# Side-chain changes in an antibody Fv against a DUF2783 protein

The target was a DUF2783 domain-containing protein from Pseudomonadaceae.

Target sequence: MRTTRTLRKTLDLVASHNEDAALTVMRAAERTSDEVLRQQLLNVIHLLNQDAGDLRSMREQMELQRA

Starting Fv, numbered sequentially along each chain: VH: QVQLVQSGAEVKKPGSSVKVSCKASGGSISRAAIGWVRQAPGQGLEWVGSVIPSLRYINYARKFQGRVTITADKSSNIAYMELTSLRFEDTAVYYCARGISDDDPLRSFNYLGALDVWGQGTTVTVSS VL: QSALTQPPSASGSPGQSVTISCTGTYNDGGLLRYASWYQQHAGKVPKLMIFEANKRPSGVPDRFSGSKSGNTASLTVSGLQAEDEADYYCSSYAHRLNAVVFGGGTKLTVL

In silico complex, binder last:
């Protein structure tokens, strides 16, 4: 069974992976001339950032409850 | 150094429209977020919307959705904000501002940039 | 109301330190990771003082500092001077709203 500290670190890691993925997707969005595809890529970035934010919020709540 | 110069003050009647221009000099607006922020007399700052011209990305505050149109002309380096169906409570100073992350469109997109350079403001007065 | 809550006023004497808080109402710690702070003197345009929670733009004195803990961002003005008297606004991007949000502002008075 993982400790609460290990669970918080995992949440941070997954959030960071989403943020790193968003960077890669933005590079593609900037380079594409296809306007429909660009909008789709920007929507993916939006979702990745929402998920990262939710994960970090979850992690912050765990910290405040067990501080 | 980048400067933002806005169009002059406007006096408008309720139900009409206003279009404010924001011309940048000393740097391009293409990859930066250009944000529009208003301030009613004696009140705080309120975000209206933003554009990132290179991405053709426009984001409006929910409160203004359907009444505001934000555009940018990369060739002239001018951004515009048009607000329609004006009400008395739309009386405010309208600012354009450019985000600090002018060479990083992800930062501009994700956070709409910290607004580093501000225009002088355009007073819009809605009265009968 | 605003998703970012600030006290309406704060005060201090010359030479003291004052801290202004900015608390997110959406309980989203990520919201404040990229918080910005603006100074506005009466009749003037806002000036960016802090971005990304704790970074200062060029030309902003190092007596202005920013920090974040949990769901609260803070602006600290040390060595308080008369010209620091102004309104201060926090701002950030709220992912859940897909919107830029400003706090209601804090009027800082130098006694």

All structures and binding effects described here were computed, and none were measured.

## VH S108A/VL L31Q/VL N98R

With VH S108A/VL L31Q/VL N98R in place, the binder was predicted to outbind the starting Fv. In CDR-L3, N98 had packed against target H46; arginine kept that contact and added a hydrogen bond to target N43. The other two positions made no steady contact before or after. Arginine's reach may have helped, although no change was isolated. This design became the template for further changes.

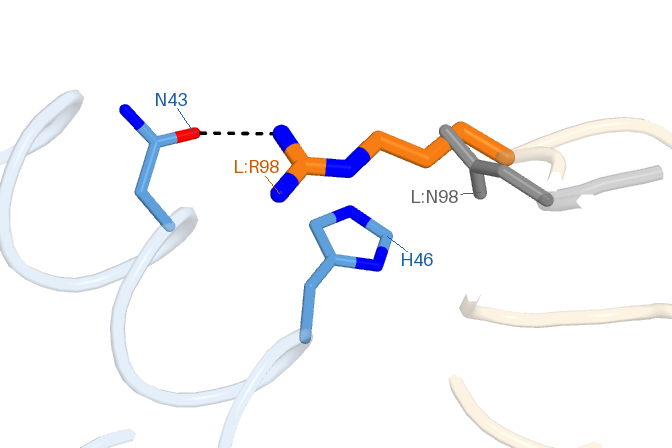
VL N98R beside target N43 and H46, with the old side chain gray, the new one orange and target residues blue. These views use one predicted model apiece and draw its polar contacts as dashes; only those that persist from model to model count as bonds in the text.

## VH L106F/VL G29L

With VH L106F/VL G29L, predicted binding was about the same as for the template, which was retained. In CDR-H3, phenylalanine covered target L23 and M26, as leucine had. VL G29 had grazed target S57, and its replacement found no lasting partner. The added bulk apparently bought nothing.

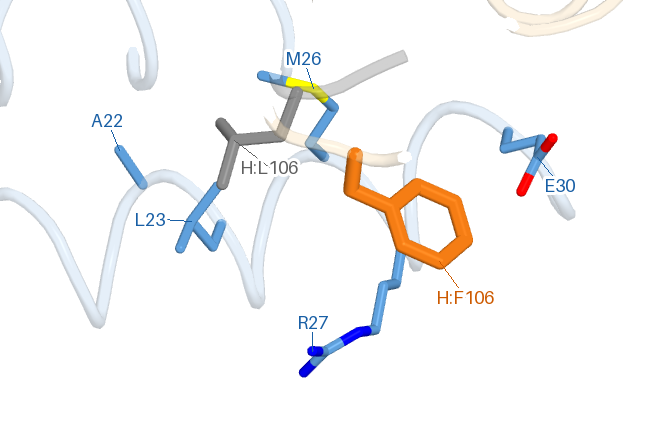
VH L106F near target L23, M26 and E30.

## VH P105I/L106I

Given VH P105I/L106I, the target was expected to find the Fv a tighter partner. VH I105 extended proline's contact with target E30 to the nonpolar M26, while VH I106 gave up leucine's contacts with target L23 and M26. VL Y34 gained a hydrogen bond to target E19, so the benefit may have been partly indirect. Both changes entered the template.

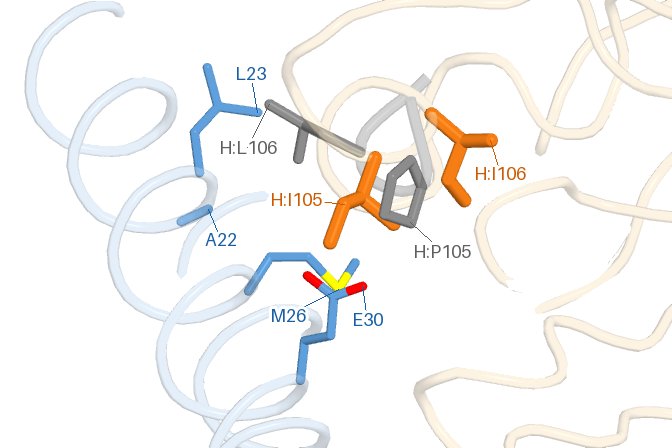
VH P105I/L106I near target L23, M26 and E30.

## VH R107P

VH R107P came out ahead of the template in the predictions and was carried forward. Arginine had only brushed target L23, and proline only brushed target M26. VH I106 now leaned on target E30, while VH I105 lost its packing. Proline restricts the backbone and may have settled CDR-H3 into a more suitable shape.

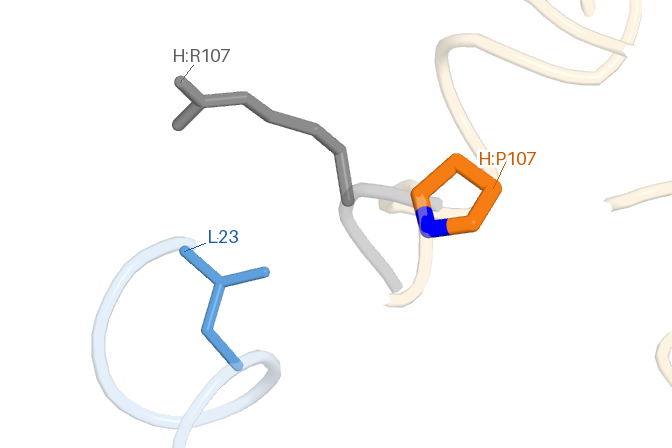
VH R107P near target L23.

## VH L55M/F109L

The VH L55M/F109L variant's affinity was estimated to be close to the template's, and it was not adopted. In CDR-H2, methionine kept leucine's contact with target M26 but not with A29, E30 or L42. VH L109 held target M26 and I45 but lacked phenylalanine's contact with H46. The contacts did not explain why these losses were tolerated.

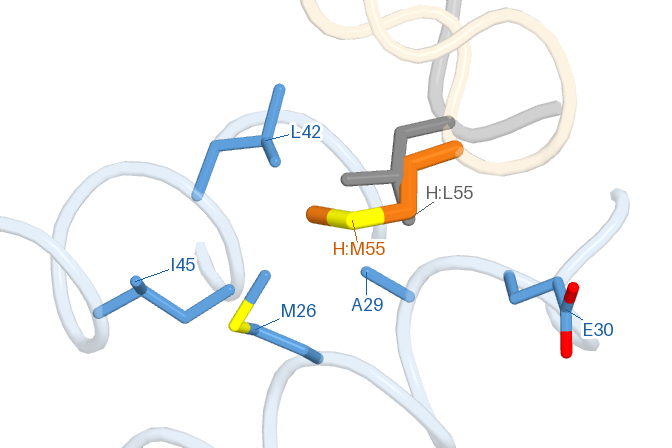
VH L55M facing target M26, A29, E30 and L42.

## VH I106L

With VH I106L, the binder was predicted to outbind the template, and replaced it. The restored leucine packed against target M26 and E30, as isoleucine had. Elsewhere, VL Q31 gained a hydrogen bond to the backbone of target N49, and VL Y93 gained one to target H46. In the altered loop, leucine's different branching may have seated the whole Fv better.

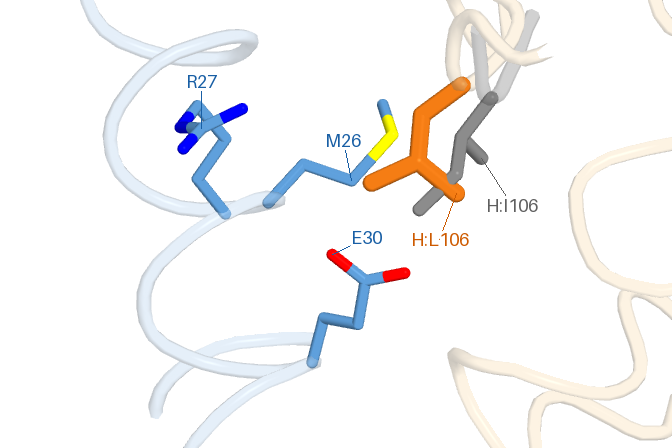
VH I106L beside target M26, R27 and E30.

## VH I52L

With VH I52L, modelled binding was much weaker than for the template. Neither residue at this CDR-H2 position touched the target steadily, yet VH L106 lost target E30 and VL Q31 lost its bond to target N49. Isoleucine probably supported the binding loops from behind.

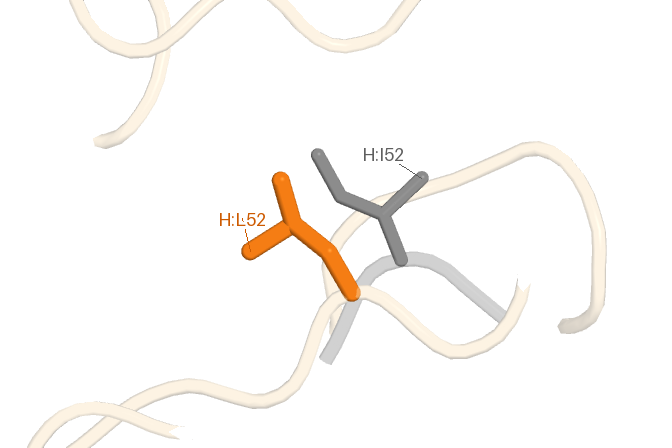
VH I52L, with no target residue close enough to be drawn.

## VH R56L/VL Y26K

VH R56L/VL Y26K was expected to give the target a far looser partner. VH R56 had hydrogen-bonded to the backbone of target T32 and packed against target R38 despite their like charges. In CDR-L1, Y26 had hydrogen-bonded to target D54 and rested on D54 and S57. Both replacements made only glancing contacts, so either loss could have been responsible.

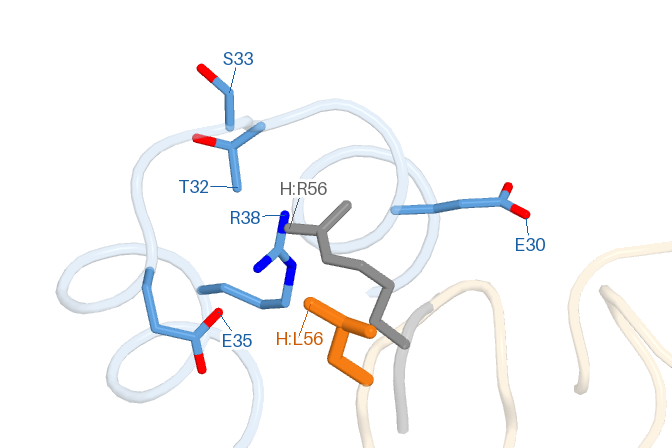
VH R56L near target T32, E35 and R38.

## VH R31K

VH R31K was predicted to finish level with the template, which stayed in place. Lysine preserved the salt bridge from CDR-H1 to target E30, suggesting that either positive side chain could serve.

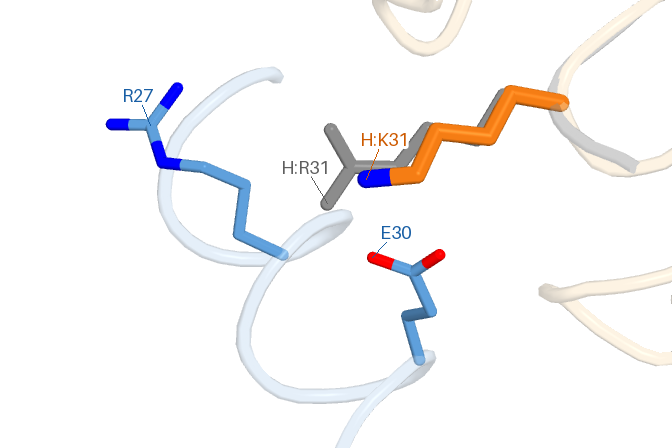
VH R31K near target R27 and E30.

## VH F109L

The affinity of VH F109L was estimated to be lower than the template's. Leucine again kept target M26 and I45 but lost H46, and the hydrogen bond from VL Y93 to that histidine disappeared too. The larger ring seemed to span this patch better. The earlier neutral result had involved both another template and an accompanying change, so either could have masked the cost.

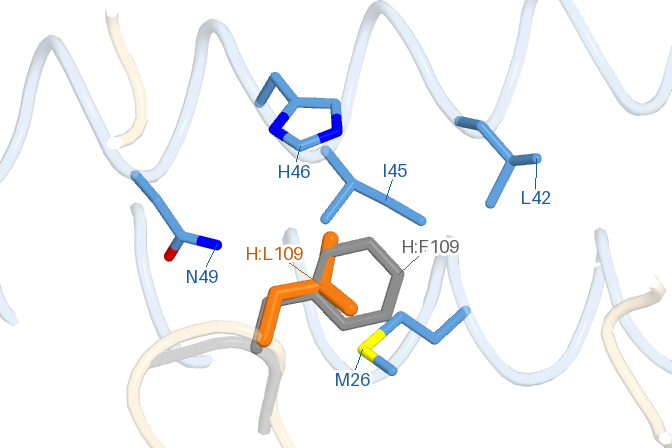
VH F109L facing target M26, I45 and H46.

## VH L55I/VH A108N/VL H95Y

With VH L55I/VH A108N/VL H95Y, the binder was predicted to underperform the template. VH I55 lost leucine's contact with target M26. VH N108 packed against target L23, which alanine had merely skimmed, and VL Y95 added target H46 to histidine's contacts with N49 and Q50. Poorer coverage of M26, or a polar amide against nonpolar L23, may have outweighed the gains.

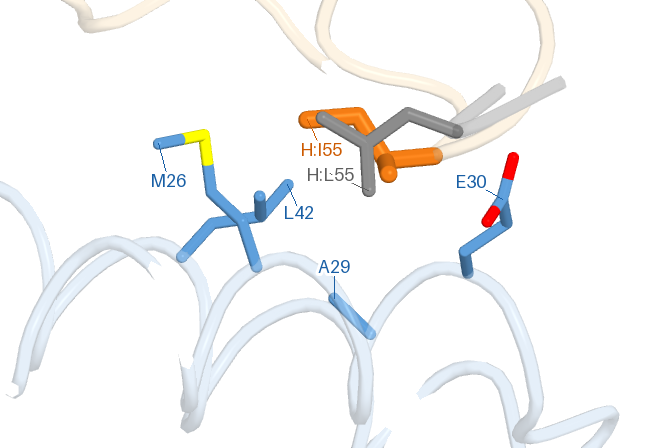
VH L55I facing target M26, A29, E30 and L42.

## VL Y34N/H95L

With VL Y34N/H95L, computed binding was far weaker than for the template. The shorter asparagine lost tyrosine's hydrogen bond to target E19. Leucine scarcely met target Q50, whereas histidine had lain against both N49 and Q50. Both rings plausibly suited these polar partners, but their contributions were not separated.

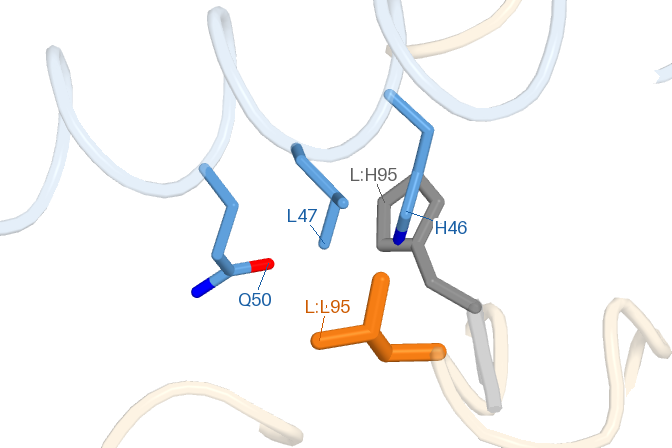
VL H95L near target H46, L47 and Q50, with the old binder overlaid on the new pose.

## VH R56N/VL Y93L/VL R96H

VH R56N/VL Y93L/VL R96H was expected to make the Fv a much looser partner. In the template, VH R56 had engaged target T32 and R38, VL Y93 had hydrogen-bonded to target H46, and VL R96 had packed against target Q50. The new complex could not be modelled reliably, leaving its contacts unknown.

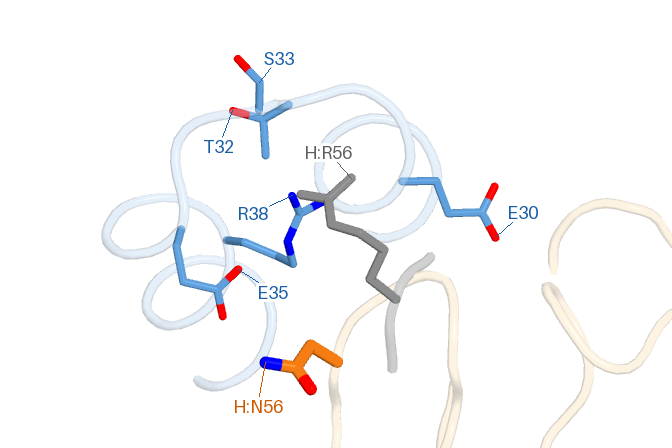
VH R56N near target T32, E35 and R38.

## VH S54G/VH L106F/VL Y26V

VH S54G/VH L106F/VL Y26V fell behind the template in the predictions. Glycine removed the serine's hydrogen bond from CDR-H2 to target E30, and valine lost tyrosine's hold on target D54 and S57. Since VH F106 kept leucine's contacts with target M26 and E30, the missing hydroxyl-bearing side chains were the likelier causes.

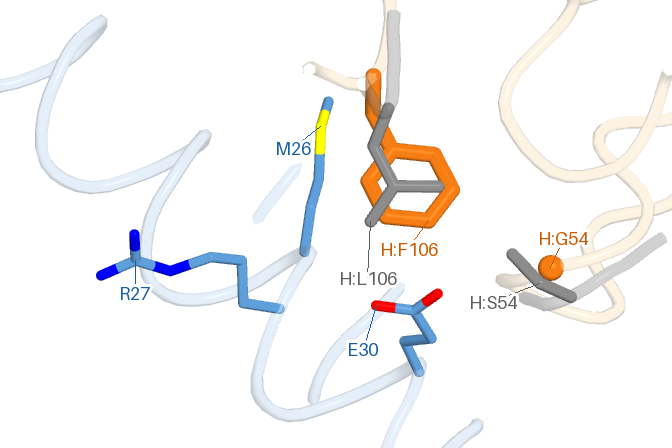
VH S54G/L106F near target M26, R27 and E30.

## VH S54F

The affinity of VH S54F was estimated to be far below the template's. Phenylalanine still packed against target E30 but could not hydrogen-bond to it. VH L55 lost target A29, and VH L106 lost target M26 and E30, suggesting that the ring also crowded its neighbours.

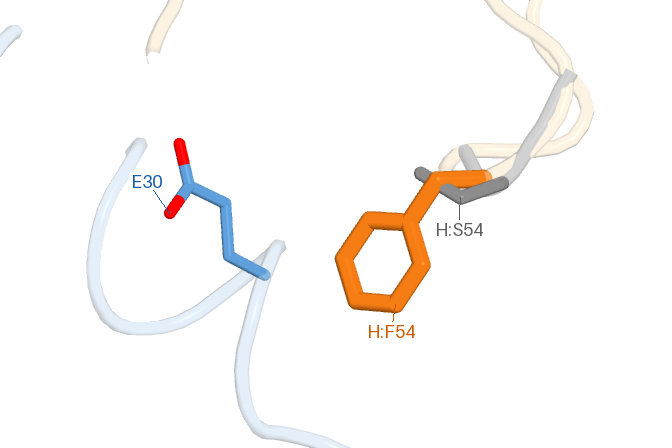
VH S54F beside target E30, with the old binder overlaid on the new pose.

## VH S54G/N110G

With VH S54G/N110G, the binder was predicted to underperform the template. The serine's bond to target E30 was again lost, as were the slight contacts of VH N110 with target E19 and N49. New salt bridges from VH R56 to target E35 and from VL R33 to target E19 apparently did not compensate.

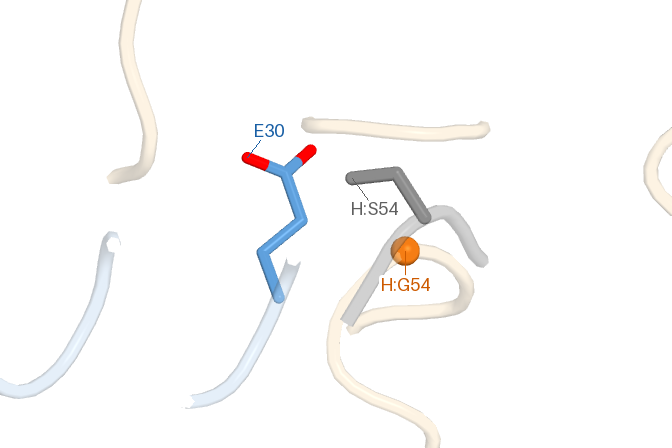
VH S54G beside target E30.

## VH R56Y/VH L106M/VL Y34F

With VH R56Y/VH L106M/VL Y34F, predicted binding was much weaker than for the template. VH Y56 still packed against target R38 but lacked arginine's hydrogen bonds to T32 and R38. VH M106 lost target M26 and only grazed E30. VL F34, lacking a hydroxyl, could not bond to target E19. The Fv also shifted on the target, further obscuring each change's share.

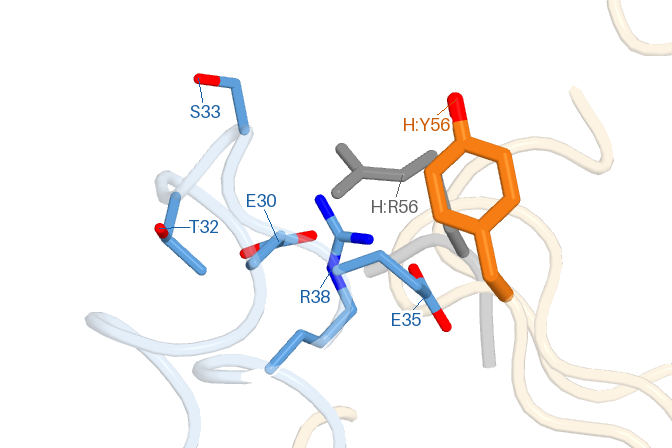
VH R56Y near target T32, E35 and R38.

## What the target favored

The best design was the template established by VH I106L, and it was predicted to bind far better than the starting Fv. It carried VH P105I/R107P/S108A and VL L31Q/N98R.

Final sequence: VH: QVQLVQSGAEVKKPGSSVKVSCKASGGSISRAAIGWVRQAPGQGLEWVGSVIPSLRYINYARKFQGRVTITADKSSNIAYMELTSLRFEDTAVYYCARGISDDDILPAFNYLGALDVWGQGTTVTVSS VL: QSALTQPPSASGSPGQSVTISCTGTYNDGGQLRYASWYQQHAGKVPKLMIFEANKRPSGVPDRFSGSKSGNTASLTVSGLQAEDEADYYCSSYAHRLRAVVFGGGTKLTVL

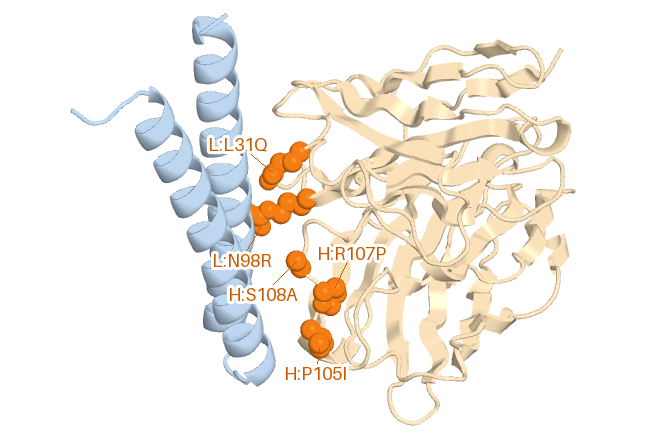
The final complex, with the target pale blue, the binder pale orange and side chains that differ from the start as orange spheres.

The predictions favored nonpolar coverage of target M26 and its neighbours by VH L55, L106 and F109, with leucine preferred to isoleucine at VH 106 and phenylalanine to leucine at VH 109. Target E30 was best met by a positive charge at VH 31 and a small hydrogen-bond donor, serine, at VH 54. Away from direct contact, VH I52 and P107 seemed to shape the loops.

The favored polar contacts paired VH R56 with target T32 and R38, VL Y26 with target D54, and VL Y34 with target E19. VL Q31, Y93, H95, R96 and R98 lined the target helix from N43 to G53. Evidence for these positions came from combined changes and was less specific.

The predictions argued against bulk at VH 54, leucine at VH 52, and stripping hydrogen-bonding groups from the interface. They also gave no support to replacing VH R56 merely because it lay near another arginine, since every design that replaced it fared far worse.